# Variants of a minibinder against 60S ribosomal protein L31

The target is 60S ribosomal protein L31 from Dikarya.

Target sequence: MSSKKPSGKATRSAIADVVAREYTIHLHKRLHGVTFKKRAPRAIKEIKEFATKAMGTSDVRLDPQLNKKVWEQGVKGVPYRLRIRISRRRNDEEGAKEKLYSYVQAVNVKNPKGLHTVVVEE

Starting binder sequence: SQEERDERIARRLIKPFAFAFFGADSQDELRRAFRRFMRRIRAAGLGGDTEEEQAVYLAKLNPLIFEAMEEAEEALSQ

In silico complex, binder last:
């Protein structure tokens, strides 16, 4: 019996919605045709949009060191490929429009092995 | 309020940065404009004394910077 079984009548918990995954974002493709003066601001928007698609959150926050790296490299120094870790976390602040937000960090790897998404857990 | 004063000071420093950014002709000019901006932020007593605190503050300023860059682009392109 190898039929698909729905795995879940289980009640969803907020912990199940908390996840971290590593991605490689190909910024050169996303910045194609963008003038060099606009690359840094566009790179920030593209990273946020990527995270929104990956995690389903509209609230995306960039790690301050990633943000600074983009601004410092923003002309021609924006990495062609950027390895990032996107973490979906609980937003416990009052007035939040969503209960979850995404946090994006740069992962500094020399030559990303495996271009596939990796779940970074526990 | 204090937050309103800090934002007003920050906007005053952001505007010259946004215009210098759009006037730049090279990567070196962009980097110098960014470094000058960060020095001015620190000199104004904003963002704290450490590189980590400055990075956090820069991230908080992103929406204001993007707003100012749109204004600068519009002004320079007429």
């Amino acid at each position: 019996m190898s039929s698909k079984k729905p795995s879940g009548k289980a009640t969803r918990s907020a912990i199940a919605d908390v996840v971290a995954r590593e991605y490689t974002i190909h910024l050169h493709k996303r910045l194609h045709g963008v003038t060099f003066k606009k690359r840094a601001p566009r790179a920030i928007k593209e990273i946020k949009e990527f995270a929104t698609k990956a995690m389903g959150t509209s609230d995306v926050r960039l790690d301050p060191q990633l943000n600074k790296k983009v601004w410092e490299q923003g002309v021609k120094g924006v990495p062609y490929r950027l390895r990032i870790r996107i973490s979906r976390r609980r937003n416990d602040e009052e007035g939040a429009k969503e209960k979850l937000y995404s946090y994006v960090q740069a992962v500094n790897v020399k030559n990303p092995k495996g271009l596939h998404t990796v779940v970074v857990e526990e | 309020s204090q937050e309103e004063r800090d934002e007003r000071i920050a906007r005053r420093l952001i505007k010259p940065f946004a215009f210098a950014f759009f006037g730049a002709d090279s990567q070196d000019e962009l980097r110098r404009a960014f470094r000058r901006f960060m020095r001015r932020i620190r000199a104004a007593g904003l963002g704290g004394d450490t590189e980590e605190e400055q990075a956090v503050y820069l991230a908080k300023l992103n929406p204001l910077i993007f707003e100012a860059m749109e204004e600068a682009e519009e002004a320079l392109s007429q």

All structures here are computed, and every outcome reflects a predicted interface score rather than a measured affinity.

## Design 1: F to I at position 34

In the starting binder, the initial reference, F34 on helix 2 rests against target W71 and E72. With isoleucine there, the design scores below the reference. Its placement on the target is too uncertain to assign new contacts or a structural cause.

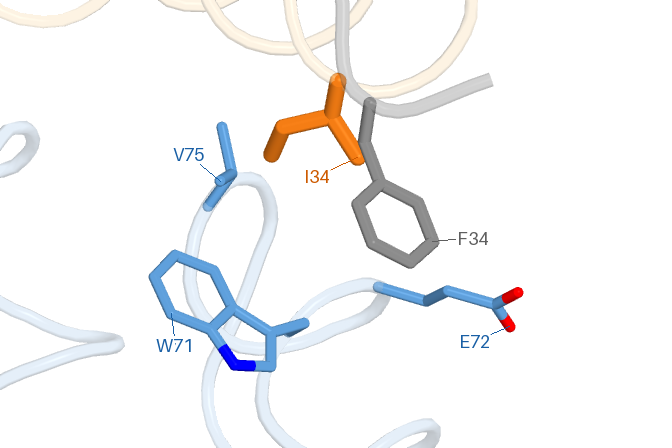
F to I at binder position 34, with the old side chain in gray, the new one in orange and target W71, E72 and V75 in blue. In every panel, a dashed line is a polar contact in that particular model; only those that persist from model to model count as bonds in the text.

## Design 2: A to V at position 59

Binder A59, on helix 3, only grazes target P64 and N67. The valine design scores above the reference and replaces it. V59 sits firmly against both residues, suggesting that its additional methyl groups fill space that alanine leaves open.

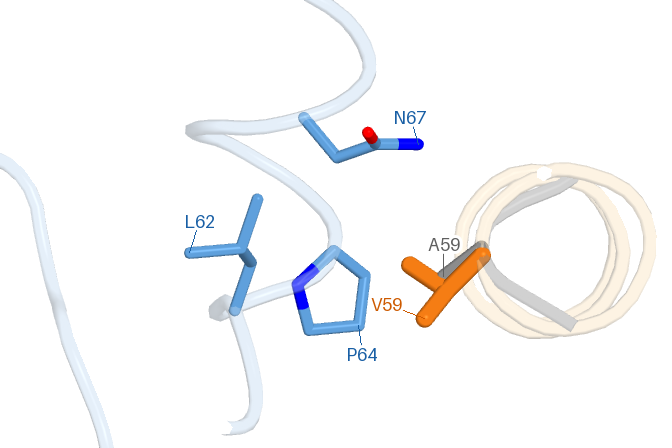
A to V at position 59, with target L62, P64 and N67.

## Design 3: N to Y at position 62

N62, on binder helix 3, forms hydrogen bonds with target N67 and W71. Tyrosine puts the design far below the reference, and N62 stays. The variant cannot be placed reliably, so the cause is uncertain, but a bulky ring may be unable to reproduce the hydrogen bonds of a small amide.

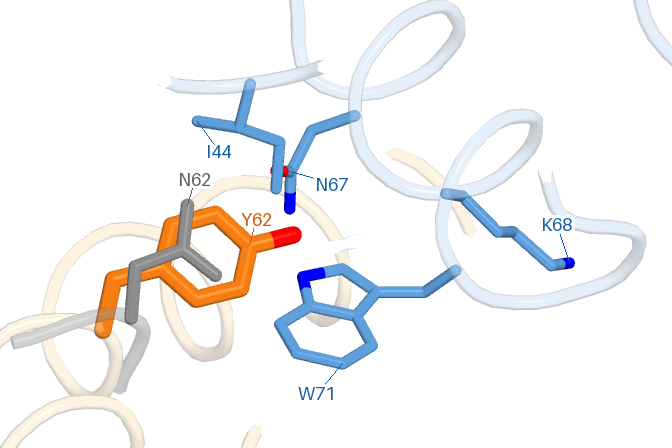
N to Y at position 62, with the variant overlaid on the reference pose beside target I44, N67, K68 and W71.

## Design 4: L to Q at position 30

Binder L30, on helix 2, lies against target F36. With glutamine, the design scores above the reference, and the change is carried forward. Q30 still contacts F36, so the contacts alone do not explain the gain. An amide tip may suit this part of the interface better than a wholly nonpolar side chain.

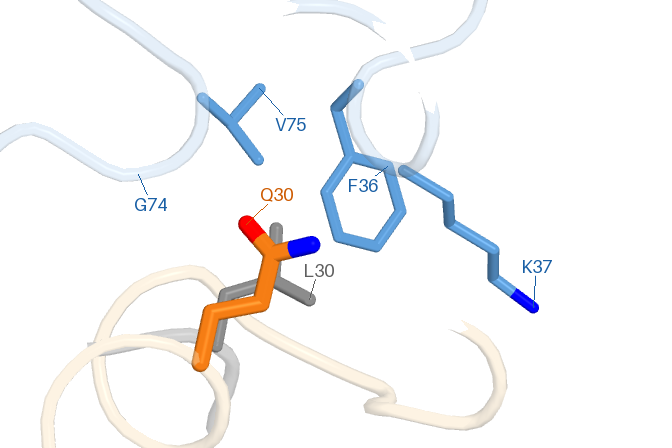
L to Q at position 30, with target F36, K37, G74 and V75.

## Design 5: F to I at position 34

This change now enters a binder carrying Q30 and V59, in which F34 still meets target W71 and E72. The result scores below the reference, so phenylalanine is retained. I34 reaches the same residues, leaving the drop unexplained by any lost partner. A subtler difference in fit is possible.

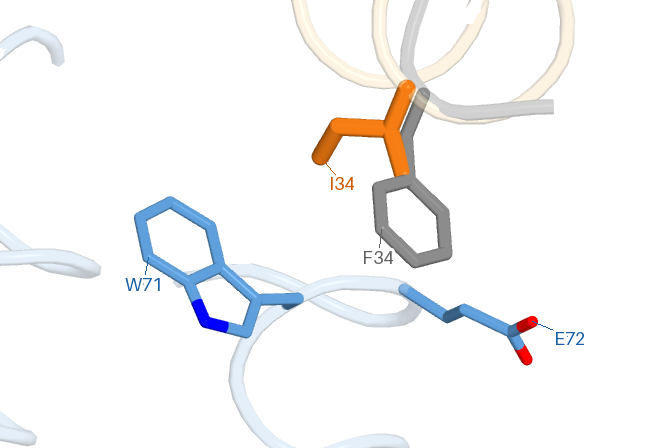
F to I at position 34, with target W71 and E72.

## Design 6: A to D at position 24

A24, in the loop between binder helices 1 and 2, brushes target F36 and K37. The aspartate design scores below the reference and is set aside. D24 has no persistent partner on the target. Elsewhere, binder F21 gains contact with target G74 and binder M69 with target P41, while binder Q30 and E73 lose their packing against target F36 and K38, respectively. A charge in this loop may shift how the binder sits.

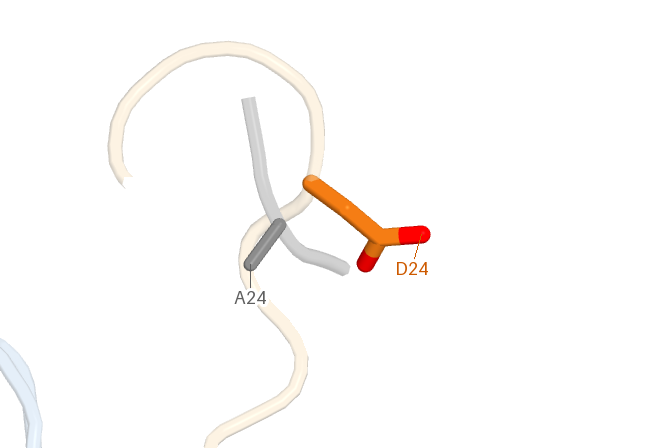
A to D at position 24, with the reference binder overlaid on the new pose and no target residue near enough to draw.

## Design 7: F to M at position 22

Binder F22, on helix 1, leans against target K37 and K38. Methionine lifts the score above the reference, making this design the new reference. M22 touches both lysines only lightly, so added contact does not account for the result. A flexible chain may be easier to accommodate beside them than a rigid ring.

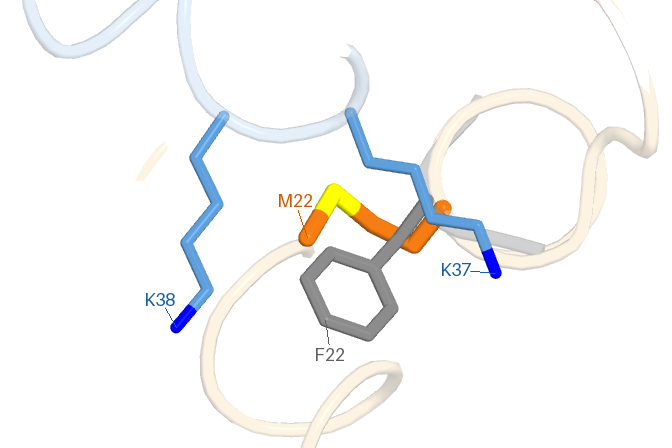
F to M at position 22, with target K37 and K38.

## Design 8: E to Q at position 73

E73, on binder helix 3, lies alongside target K38 and forms a salt bridge with it. The glutamine design scores about level with the reference, which keeps E73. Q73 preserves the packing but lacks the charge, suggesting that the salt bridge adds little in this setting.

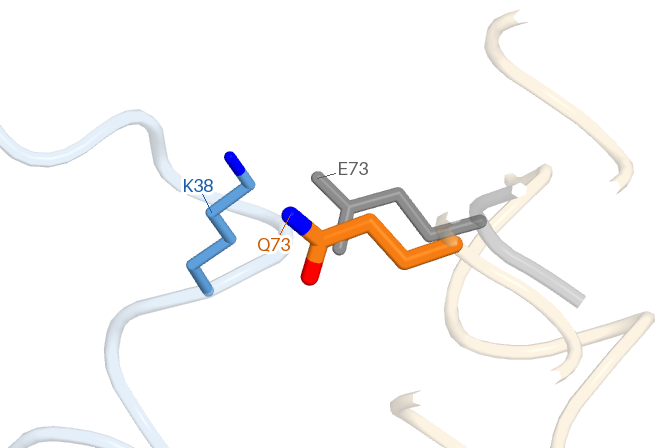
E to Q at position 73, with target K38.

## Design 9: M to L at position 69

Binder M69, on helix 3, contacts target W71. The leucine design scores above the reference and takes its place. L69 holds on to W71 and also reaches target P41. Its branched, nonpolar end probably fits the surface formed by these rings more closely than methionine does.

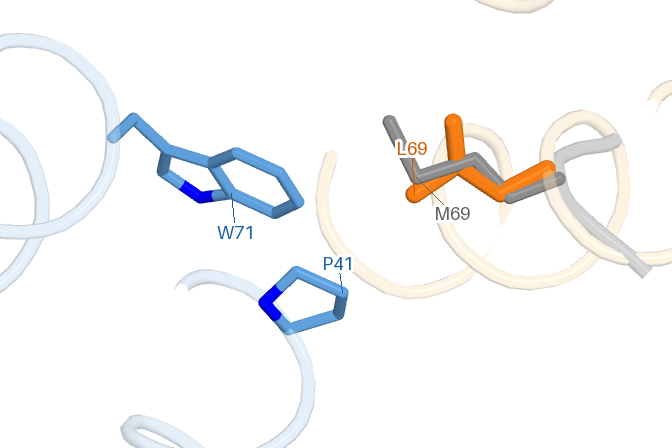
M to L at position 69, with target P41 and W71.

## Design 10: N to H at position 62

Histidine replaces the binder asparagine that hydrogen-bonds to target N67 and W71. The score falls far below the reference, and the change is dropped. H62 instead contacts target I44 and hydrogen-bonds to target K48. Binder L58 also loses its packing with target K68 and W71, as does binder V59 with target P64. The ring appears to unseat this stretch of helix 3, at a cost its new contacts do not repay.

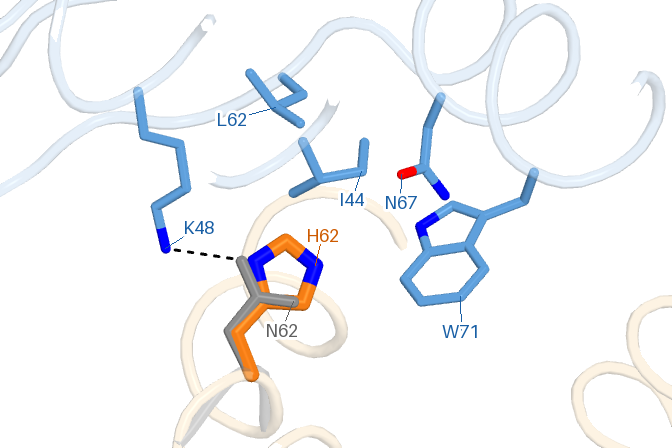
N to H at position 62, with the reference binder overlaid on the new pose beside target I44, K48, L62, N67 and W71.

## Design 11: N to R at position 62

Here binder N62, with its hydrogen bonds to target N67 and W71, becomes arginine. This design scores far below the reference and is not kept. R62 lacks those bonds and brings its positive charge near target K48, while binder L58 loses contact with target W71. Repulsion may contribute, but the tyrosine and histidine results point to a shared cause: larger side chains probably cannot match the geometry of asparagine.

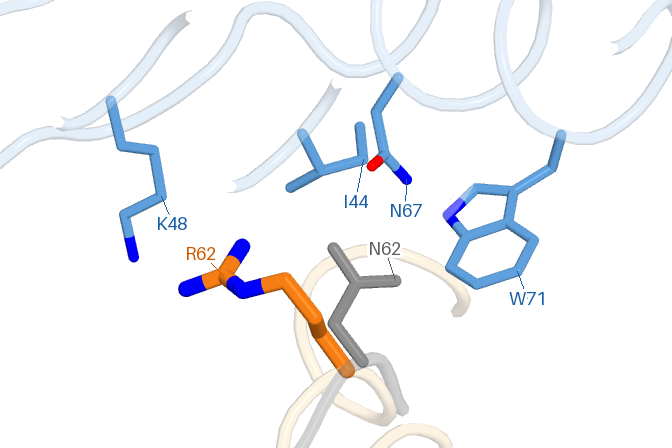
N to R at position 62, with target I44, K48, N67 and W71.

## Design 12: F to S at position 66

F66, on binder helix 3, covers a nonpolar patch made of target P41, I44 and W71. With serine the design lands far below the reference, so F66 remains. S66 makes no lasting contact with the target. It is probably too short and too polar to bury this patch.

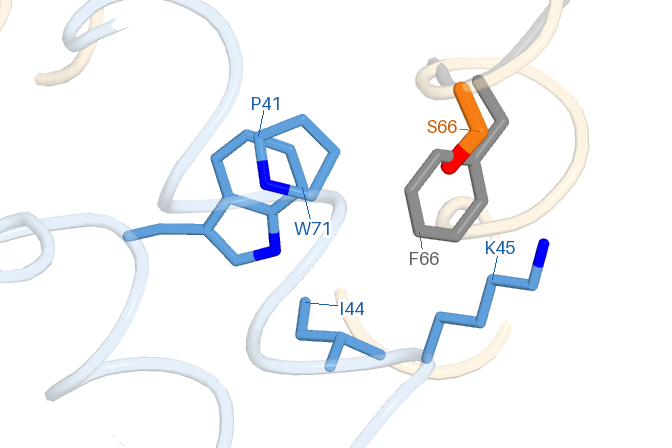
F to S at position 66, with target P41, I44, K45 and W71.

## Design 13: F to V at position 34

Valine replaces binder F34, which lies against target W71 and E72, in a background that now includes M22 and L69. The design scores roughly on a par with the reference, which is unchanged. V34 keeps both partners, so an aromatic ring seems dispensable here. The contacts do not explain why valine is tolerated when isoleucine scores lower, and the differing backgrounds prevent a direct comparison.

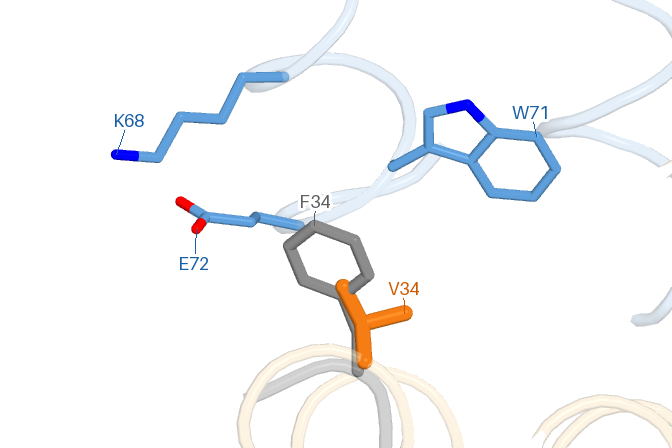
F to V at position 34, with target K68, W71 and E72.

## Design 14: F to M at position 66

Binder F66, whose ring spans target P41, I44 and W71, becomes methionine. The score is about the same as that of the reference, and phenylalanine stays. M66 reaches the same residues. Taken with the serine result, this suggests that the patch needs a sizeable nonpolar side chain, whether aromatic or not.

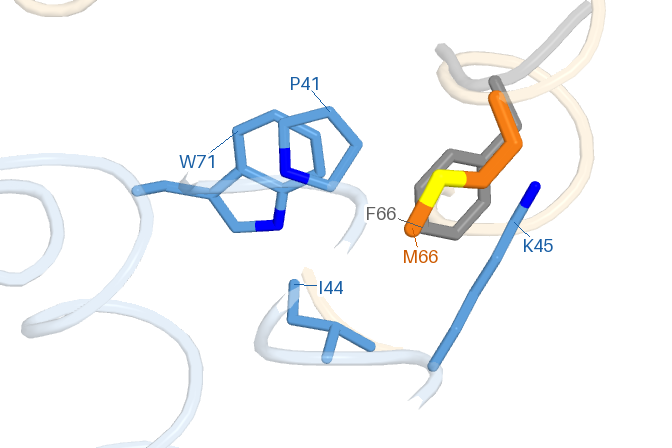
F to M at position 66, with target P41, I44, K45 and W71.

## Design 15: E to K at position 52

E52, on binder helix 3, makes only glancing contact with target Q65. Reversing its charge leaves the design about even with the reference, and the change is not adopted. K52 finds no consistent partner, and the salt bridge between binder E51 and target K68 disappears. Neither interaction seems to contribute much.

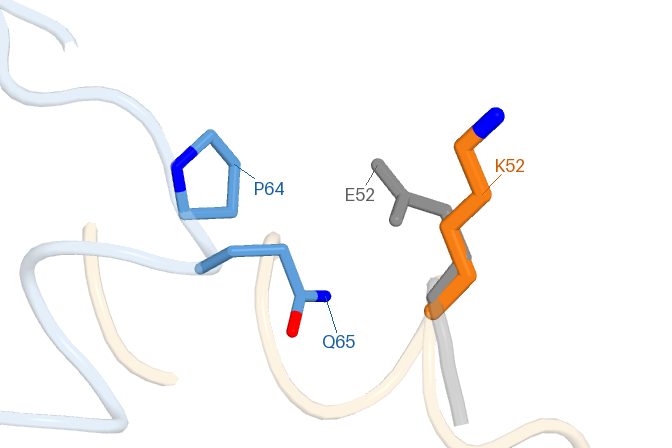
E to K at position 52, with target P64 and Q65.

## Design 16: V to A at position 56

Binder V56, on helix 3, sits against target P64. The alanine design scores neither clearly above nor clearly below the reference, which retains valine. A56 only skims P64, while binder M22 gains closer contact with target K37. Either the packing at position 56 matters little or the gain elsewhere offsets its loss.

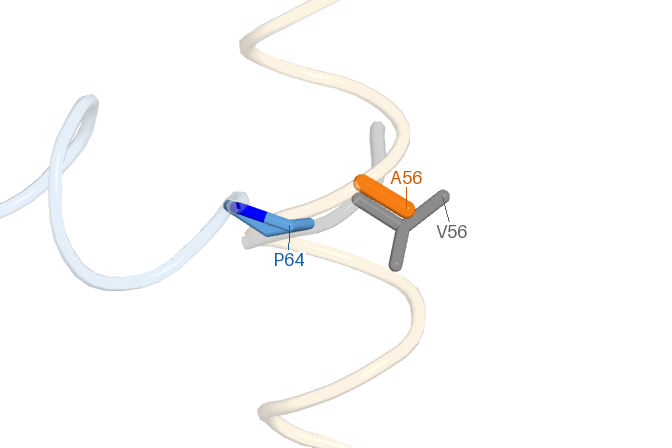
V to A at position 56, with target P64.

## The highest-scoring design

Design 9 is the best overall. It carries A to V at position 59, L to Q at position 30, F to M at position 22 and M to L at position 69. It scores far above the starting binder, and its interface is predicted with confidence.

Final binder sequence: SQEERDERIARRLIKPFAFAFMGADSQDEQRRAFRRFMRRIRAAGLGGDTEEEQAVYLVKLNPLIFEALEEAEEALSQ

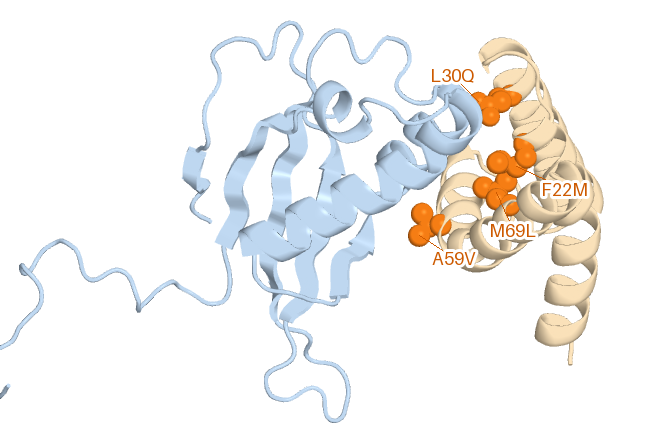
The whole final complex, with the target in pale blue, the binder in pale orange and side chains that differ from the start as orange spheres.

## What the predictions favor against this target

The predictions favor a binder that surrounds target W71 with nonpolar side chains, here F21, F34, L58, I65, F66 and L69, with helix 3 carrying most of the interface. Binder position 66 needs enough nonpolar bulk to cover target P41, I44 and W71, which phenylalanine and methionine both supply. Leucine is preferred to methionine at binder position 69, where it spans target P41 and W71, and valine to alanine at position 59, against target P64 and N67. Amid this packing, binder position 62 favors asparagine, hydrogen-bonded to target N67 and W71.

Near target F36, K37 and K38, the favored binder residues are methionine at position 22 and glutamine at position 30. In the final model, the M22 backbone hydrogen-bonds to target K37, and Q30 hydrogen-bonds to the backbone of that same lysine. Binder positions 52, 56 and 73 tolerate the changes tried, and the salt bridges to target K38 and K68 each appear dispensable.

The changes to avoid most are a larger residue at binder position 62 and a small polar one at position 66. Aspartate at loop position 24 and isoleucine at position 34 also lower the predicted score, although valine at 34 is tolerated in the final background.